Editing an antibody Fv against a bacterial DUF385 domain-containing protein

The target is a bacterial DUF385 domain-containing protein, with this sequence: MVLDIKSPSSFITKVSTISRKSNELRTVKLRVVYKDGFFYLTRRNKDSSWYKNLLKNQYAEIEINNNLLKGEASEMLDEKEKLEISKIKFADERSYEQRFGFRLGIREKIK

The starting Fv, numbered sequentially along its heavy (H:) and light (L:) chains, is: VH: QVQLVQSGAEVKKPGASVKVSCETSGYKFDYESISWVRQAPGHGLEWMGWINLKNGVTNYAQKLQGRVTMTTDTSTSTAYMELRSLRSDDTAVYYCARVSFGPQYFHYWGQGTLVTVSS VL: DIQMTQSPSSVSASVGDRVTITCRASQGIGFSLAWFQHKPGKAPKLLIYAGDDLESGVPSRFSGSGSGTDFTLTISSLQPEDFATYYCQQSKDGRYTFGQGTRLEIK

A model of the two together, with the target as the first chain:
């Protein structure tokens, strides 16, 4: 899939995960990182609903340039990858701390 | 409650430098960044850059790269902005503000510091 | 850096009017946009963040919309305290750019 997005970049967009409680899609706005065909969803800890949802069900949707894309998220386990993504995300204390997160691989455009 | 208190007004000649301070208080032991924003008379807001108070990492606006230096003193939670090689069009009110990554950020601005550059 | 262009440069309006201000980014920024109100002698005040989220304590007559490159601030019924200059601000890639501002004046 070819996306008209600079690599790397960081921006706020809509991400939807499957609620572990209701089994319905739940949408939040997150600052995401795009790098070399993958989207990265990160945060300082694992306590948020969307993080817990992705641990149970790796399905995610992301809105890009008025397109809705779907894919599969994989939890990042490599410490160097986590730090690299934090450095791209936003330049504050978070960009120089390792963060927990998922790498989202896109499977297809929905709309 | 969060406070950002800036140093007082300054009058400078072209070619000089100015250093404005921004002392922060009233929040927990958290990490944060301070942005600097200026407004020249008759002009809009211009973002100058930010500095992270914990680690001193900076990011500067492209137009000001090479003329601006931002520093911090972690023992006093104070950020500094130095602008060098001043010109008359650097006359402005200079603000410090918290960088917002959520609804708690961008609430807090310093009172502003007038810097006048004149011959 | 990403350029932000506001339109119009100024608006003359009366109390009770509906006002719309637009902001265009030179490249796609997703929802990485905020709106500020600025009055003379005061620090800027955040109104809207993440494109369309209303900041706590800001009246509901303010609303934001848009994504990508085209964004709108709407004031549904002007009040006397709303006469000010309004700025959009983008935050993509950890860098900020303000629009040039829109001055809202009493008619």
């Amino acid at each position: 899939m070819v996306l008209d997005i600079k690599s790397p970049s960081s921006f706020i967009t809509k991400v939807s995960t499957i609620s572990r409680k209701s089994n319905e899609l739940r949408t939040v706005k997150l600052r995401v990182v795009y790098k070399d065909g993958f989207f990265y969803l990160t945060r300082r800890n694992k306590d948020s609903s969307w993080y817990k949802n992705l641990l149970k069900n790796q399905y995610a949707e992301i809105e890009i340039n008025n397109n809705l894309l779907k894919g599969e998220a994989s939890e990042m386990l490599d410490e160097k990858e986590k730090l690299e993504i934090s450095k791209i995300k936003f330049a504050d204390e978070r960009s120089y701390e390792q963060r927990f997160g998922f790498r989202l691989g896109i499977r297809e455009k929905i709309k | 409650q969060v406070q950002l208190v800036q140093s007082g007004a300054e009058v400078k000649k072209p070619g000089a430098s100015v250093k404005v301070s921004c002392e922060t208080s009233g929040y927990k032991f958290d990490y944060e960044s301070i942005s600097w924003v200026r407004q020249a008379p008759g002009h809009g807001l211009e973002w100058m850059g930010w500095i992270n108070l914990k680690n001193g990492v900076t990011n500067y606006a492209q137009k000001l790269q090479g003329r601006v230096t931002m520093t911090t003193d972690t023992s006093t939670s104070t950020a500094y902005m130095e602008l060098r090689s001043l010109r008359s069009d650097d006359t402005a009110v200079y603000y410090c503000a918290r960088v917002s990554f959520g609804p708690q950020y961008f609430h807090y601005w310093g009172q502003g510091t007038l810097v006048t550059v004149s011959s | 850096d990403i350029q932000m262009t506001q339109s119009p440069s100024s608006v003359s309006a009366s109390v009770g009017d509906r006002v719309t201000i637009t902001c265009r980014a030179s490249q796609g920024i997703g929802f990485s946009l905020a709106w500020f109100q600025h009055k003379p002698g005061k620090a800027p005040k955040l109104l809207i963040y993440a494109g369309d989220d209303l900041e706590s304590g800001v009246p509901s007559r303010f609303s934001g919309s848009g994504s990508g490159t085209d964004f709108t601030l709407t004031i549904s019924s002007l009040q006397p305290e709303d006469f000010a200059t309004y700025y959009c601000q983008q935050s993509k890639d950890g860098r900020y750019t303000f629009g040039q501002g829109t001055r809202l004046e009493i008619k």

All structures and binding outcomes here are computed predictions, and none comes from an experiment.

What does the first trial, H:Y31N/L:S32Y in CDR-H1 and CDR-L1, do to the starting design? Result: It is predicted to diminish binding sharply. H:Y31 originally rests against E93 (target residues carry no prefix), and L:S32 hydrogen-bonds to the I12 backbone. The variant cannot be placed reliably, and either edit could be responsible. The parent sequence, meaning the best design so far, stays unchanged.

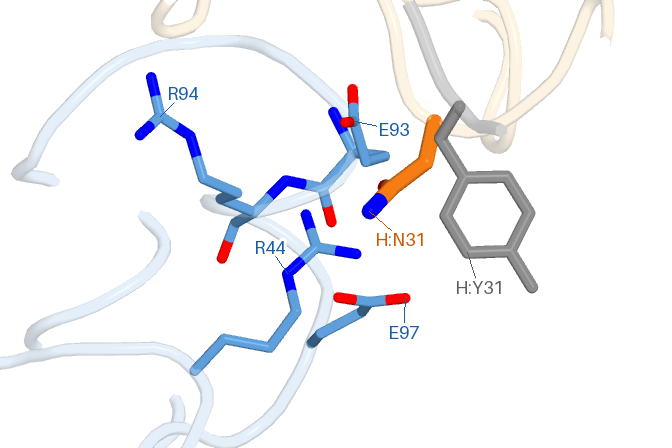
H:Y31N is overlaid on the earlier pose near R44, E93, R94 and E97, with the old side chain gray, the new one orange and target residues blue. The close-ups each come from a single predicted structure, whose polar contacts are dashed; the text follows the consensus of the predictions, so the two can differ.

How does L:D93T/L:Y96N, in CDR-L3, fare? Result: Affinity is expected to fall greatly. In the parent sequence, L:D93 touches S9 and hydrogen-bonds to the S10 backbone, while L:Y96 has no lasting contact. No dependable pose emerges. Branched threonine may disturb the pairing with this target strand, though the edits are not tested separately.

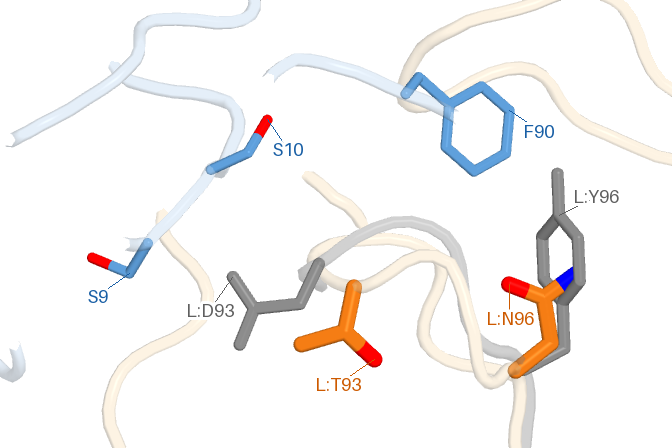
L:D93T/L:Y96N is overlaid on the earlier pose with S9, S10 and F90.

What follows from L:F31D alone, in CDR-L1? Result: The edit is predicted to diminish binding severely. L:F31 pairs its backbone with I12 and lies against I12, T13, K14, K29 and E63. With aspartate, the placement becomes uncertain. A short, charged side chain probably cannot cover this strand surface as a ring does, and E63 may repel it.

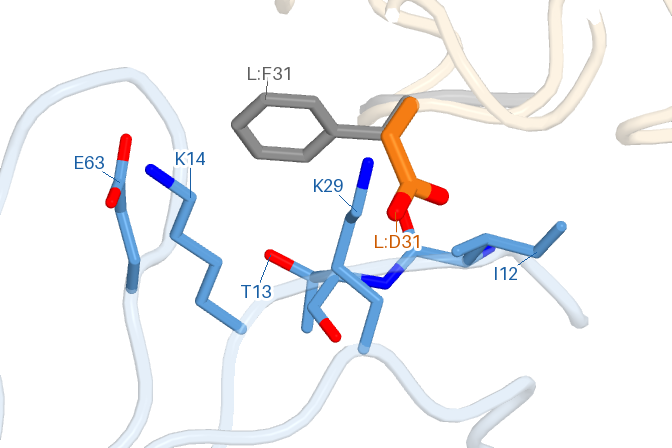
L:F31D is overlaid on the earlier pose with I12, T13, K14, K29 and E63.

What if H:Y31F removes a hydroxyl from CDR-H1? Result: This is expected to reduce affinity. The ring trades E93 for R44, R94 and E97, its backbone hydrogen-bonds to R94, and H:W50 gains contact with D92. These added contacts do not explain the decline. A wholly nonpolar ring may simply suit such charged surroundings poorly.

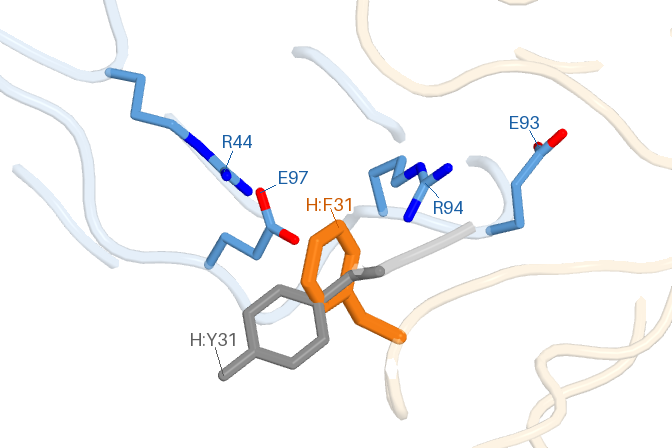
H:Y31F is shown with R44, E93, R94 and E97.

Where does H:S33W/L:G94T, in CDR-H1 and CDR-L3, lead? Result: Predicted binding diminishes steeply. H:S33 only grazes A91 and D92 in the parent sequence, and L:G94 has no consistent partner. The variant finds no trustworthy pose. Tryptophan may crowd that target loop, but the threonine could also be at fault.

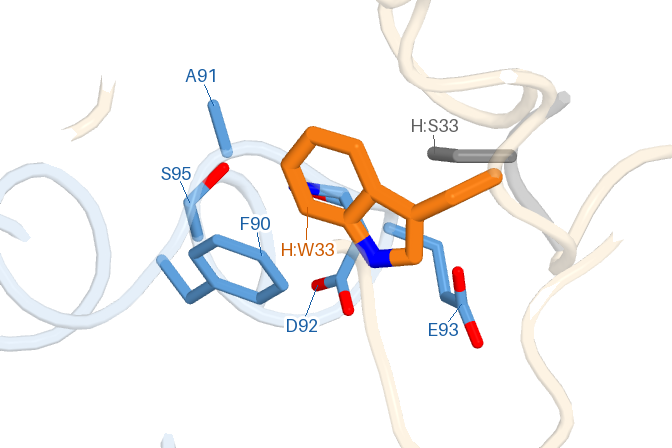
H:S33W is overlaid on the earlier pose with F90, A91, D92, E93 and S95.

And H:Y31W/H:N52S/L:Y96H, across CDR-H1, CDR-H2 and CDR-L3? Result: The combination is expected to reduce affinity. Tryptophan merely brushes E93 and E97, and serine retains only a trace of the contact H:N52 makes with D92 and E93. H:V57 loses the target's Y96, while L:H96 stays unengaged. A looser heavy-chain fit is the likely cause, and the starting design remains the parent sequence.

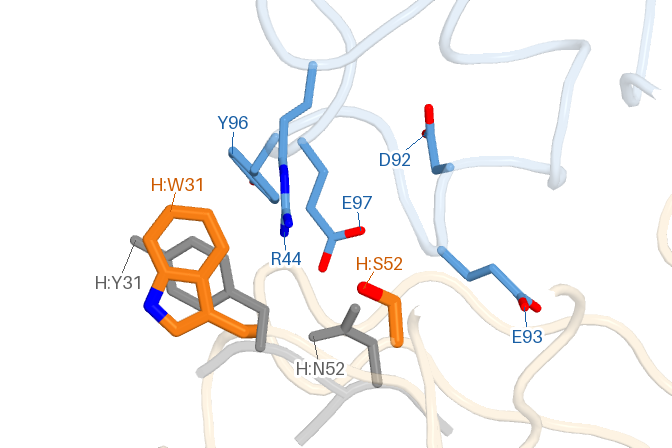
H:Y31W/H:N52S is shown with R44, D92, E93, Y96 and E97.

What does H:G102D/H:Q104H do in CDR-H3? Result: The pair is predicted to boost binding. Neither old residue holds the target steadily. Now H:D102 forms a salt bridge with K89, and H:H104 lies against R31 and hydrogen-bonds to it. Both plausibly help by giving basic target residues polar partners, and both enter the parent sequence.

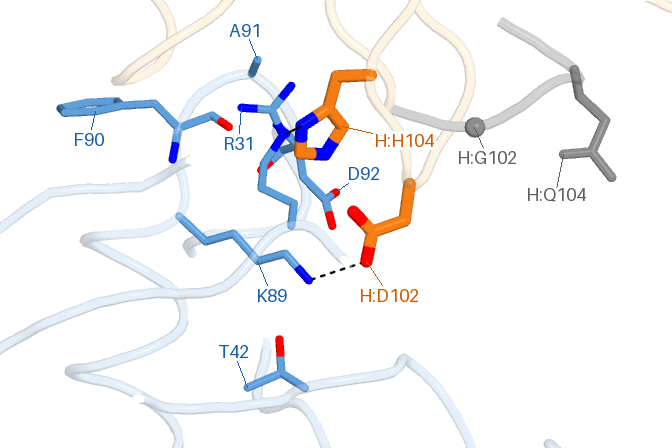
H:G102D/H:Q104H is shown with R31, T42, K89, F90, A91 and D92, the old binder overlaid on the new pose.

How do the heavy-chain loops respond to H:Y31L/H:N52A/H:D102N/H:Y105R? Result: A large reduction in affinity is expected. H:Y31 now meets E97 in the parent sequence, whereas leucine only skims D92, E93 and R94. Position H:52 switches from E93 to D92, H:R105 finds no partner, and L:S67 gains a hydrogen bond to N66. Neutral H:N102 gives up the K89 salt bridge, a plausible cost that this trial does not isolate.

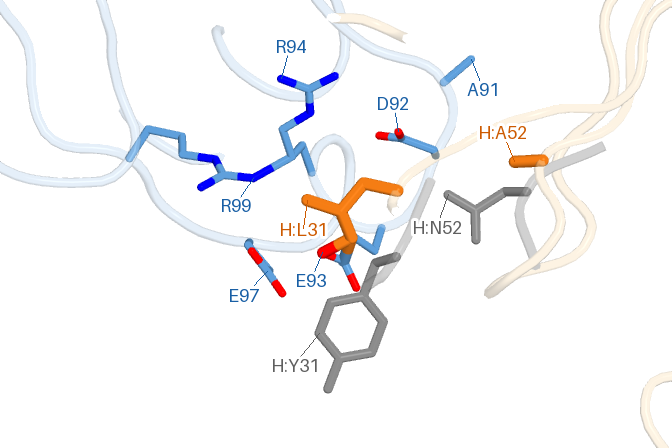
H:Y31L/H:N52A is shown with A91, D92, E93, R94, E97 and R99.

What about L:G94E by itself, in CDR-L3? Result: It is predicted to diminish binding markedly. The glycine sits at the edge of contact with A91, and glutamate leaves the complex without a reliable arrangement. A long, negatively charged side chain may fit poorly beside this loop.

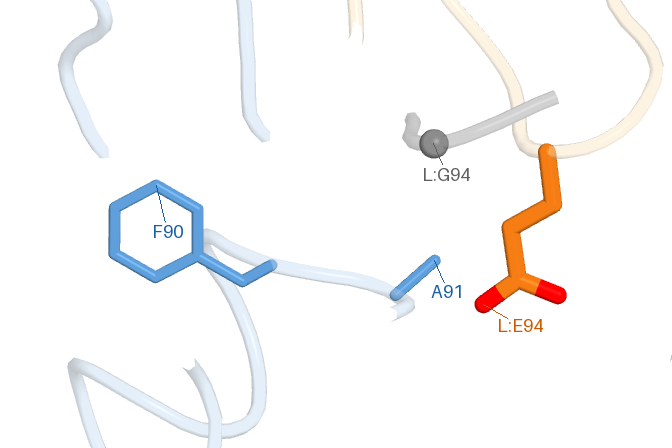
L:G94E is shown with F90 and A91.

What happens with H:Y31K/L:F31Y/L:S91D, in CDR-H1, CDR-L1 and CDR-L3? Result: Together they are expected to enhance affinity. L:Y31 keeps the phenylalanine's contacts and adds a hydrogen bond to E63. L:D91 replaces serine's hydrogen bonding to R31 with a salt bridge, and H:K31 meets E93 instead of E97. The pose shifts, bringing L:A50 against I12 and parting H:H104 from R31. Better polar matching probably contributes, though no edit can take sole credit. All three are carried forward.

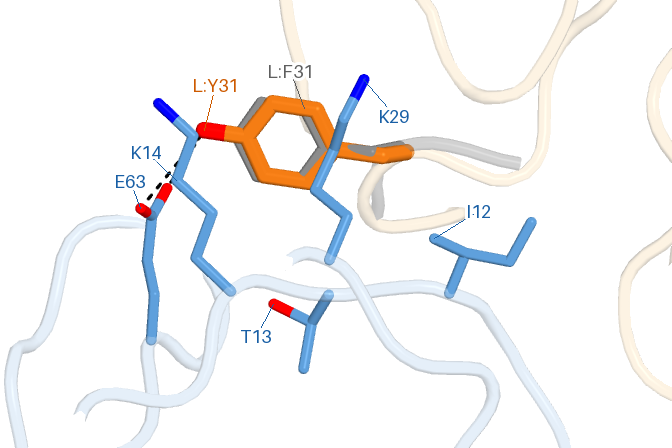
L:F31Y is shown with I12, T13, K14, K29 and E63.

What comes of H:S33L/H:F101M/L:S32H, in CDR-H1, CDR-H3 and CDR-L1? Result: Binding is predicted to diminish drastically. In the current parent sequence, H:S33 and L:S32 hydrogen-bond to the backbones of A91 and I12 respectively, and H:F101 leans on R31. The variant has no credible placement. Larger residues may not fit where the serines do, and methionine lacks the flat ring, so several causes are possible.

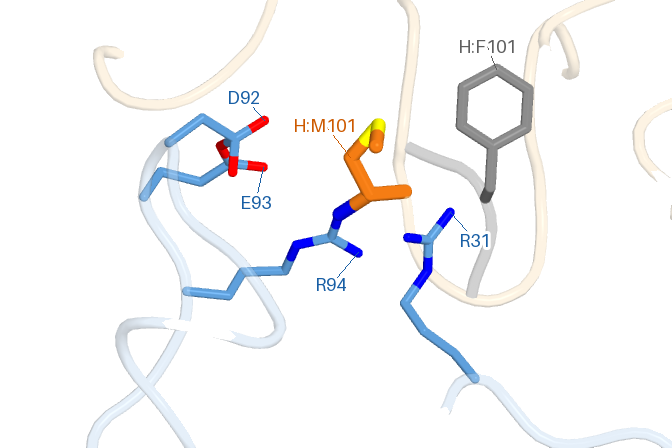
H:F101M is shown with R31, D92, E93 and R94.

How does L:G94N behave in CDR-L3? Result: This edit is expected to enhance affinity. Where glycine has no stable contact, asparagine hydrogen-bonds to the backbones of I88 and K89 and touches A91. H:H104 also regains R31, and H:F101 reaches D92. Asparagine can donate hydrogen bonds to carbonyls at the end of this helix, which glutamate's side chain cannot and threonine may be too short to do, although those were tried in earlier parent sequences. The edit is kept.

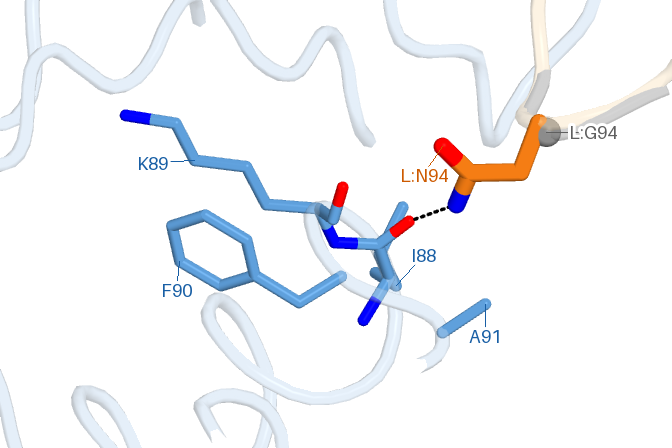
L:G94N is shown with I88, K89, F90 and A91.

What is the effect of H:H104S/L:S32M/L:D91T/L:D93Y, in CDR-H3, CDR-L1 and CDR-L3? Result: Expected affinity is greatly reduced. The edits replace the R31 partners H:H104 and L:D91, along with L:S32 and L:D93, which bond to the backbones of I12 and S10. With so many anchors altered and no convincing pose, the loss cannot be assigned to any one of them.

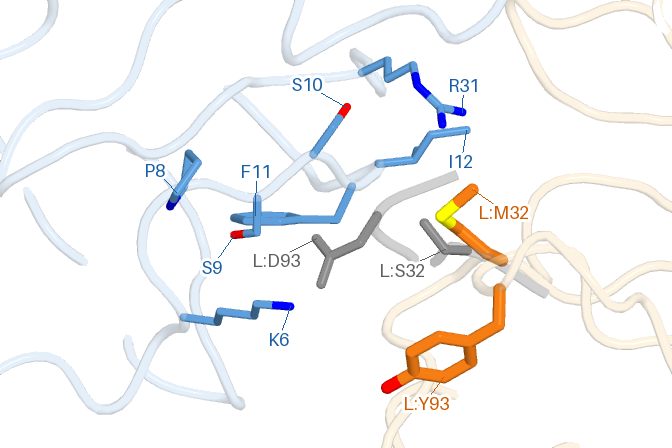
L:S32M/L:D93Y is shown with K6, P8, S9, S10, F11, I12 and R31.

What does L:S32D do on its own in CDR-L1? Result: It is predicted to diminish binding substantially. Serine's hydroxyl bonds to the I12 backbone, and with aspartate no firm pose is found. The site probably needs a small hydrogen-bond donor, which also fits the unfavorable combinations containing tyrosine, histidine or methionine here.

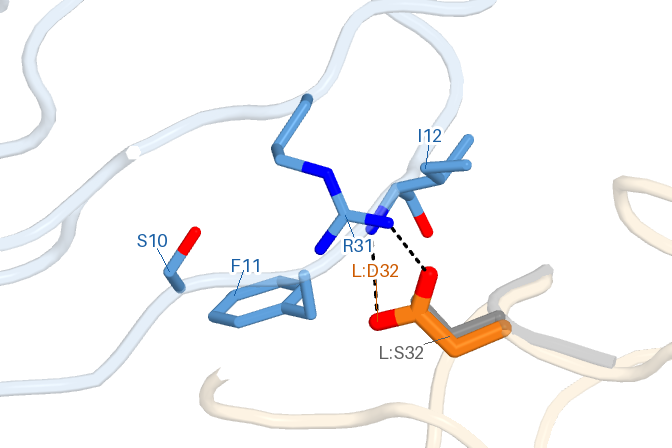
L:S32D is shown with S10, F11, I12 and R31.

How does H:E32L/H:S33V/H:H107P/L:D93N, in CDR-H1, CDR-H3 and CDR-L3, turn out? Result: The set is predicted to boost binding. H:V33 exchanges serine's bond to A91 for contact with D92, and L:N93 preserves aspartate's contacts with S9 and S10. H:L32 loses a faint contact with D92, and position H:107 stays unengaged. H:K31 lets go of E93, while H:K54 and H:N55 stop resting on the target's Y96. The contacts do not clearly explain the gain, though removing the acid near D92 may ease repulsion. All four edits are retained.

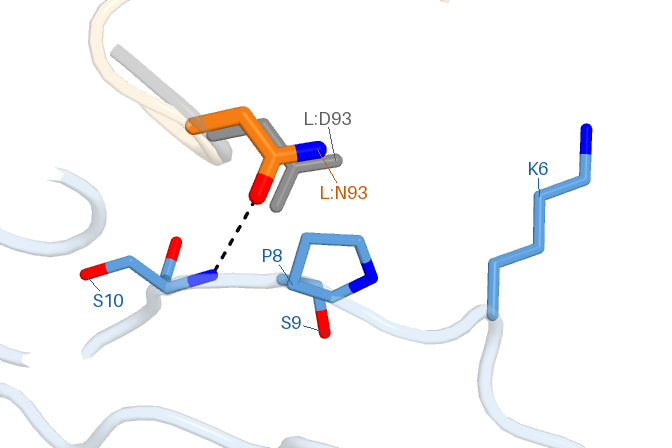
L:D93N is shown with K6, P8, S9 and S10.

The best design overall carries H:Y31K/H:E32L/H:S33V/H:G102D/H:Q104H/H:H107P and L:F31Y/L:S91D/L:D93N/L:G94N. It has a confidently modelled interface and is expected to bind far more strongly than the starting design. Its sequence is: VH: QVQLVQSGAEVKKPGASVKVSCETSGYKFDKLVISWVRQAPGHGLEWMGWINLKNGVTNYAQKLQGRVTMTTDTSTSTAYMELRSLRSDDTAVYYCARVSFDPHYFPYWGQGTLVTVSS VL: DIQMTQSPSSVSASVGDRVTITCRASQGIGYSLAWFQHKPGKAPKLLIYAGDDLESGVPSRFSGSGSGTDFTLTISSLQPEDFATYYCQQDKNNRYTFGQGTRLEIK

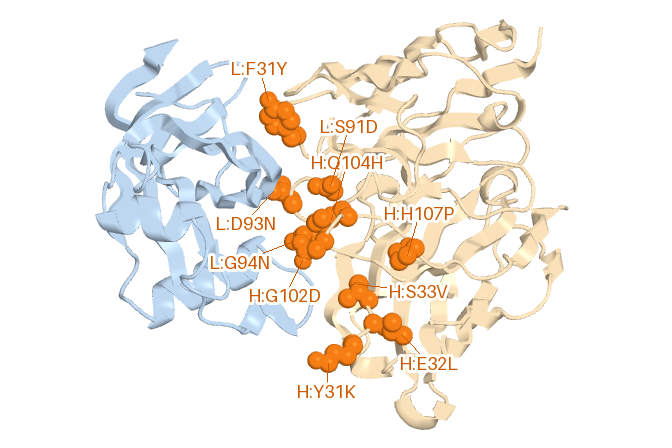
The whole final complex is shown with the target pale blue, the binder pale orange and side chains that differ from the start as orange spheres.

What, then, does this target want from a binder? Along the strand from S9 to K14, the predictions favor backbone pairing through L:31 and L:93. That goes with an aromatic ring at L:31, where tyrosine also reaches E63, serine at L:32, and asparagine or aspartate at L:93, while L:K92 lies against F11.

They also favor acidic partners for the target's basic residues: L:D52 and L:D53 for K29, L:D91 for R31 with support from H:H104, and H:D102, which pairs with R94 in the final model after first meeting K89. Around K89 to D92, they favor asparagine at L:94 and H:52 to bond with the backbone, rings at H:50 and H:101, and a compact residue at H:33. Nearby, H:N55 hydrogen-bonds to the target's Y96.

The clearest things to avoid, each predicted to weaken binding on its own, are aspartate at L:31 or L:32, glutamate at L:94 and phenylalanine at H:31. Bulky residues at L:32 and H:33 are also suspect, though they appear only in combinations. Negative charge seems to help where it has a basic partner, and it is a poor choice where the target calls for a ring or a hydrogen-bond donor.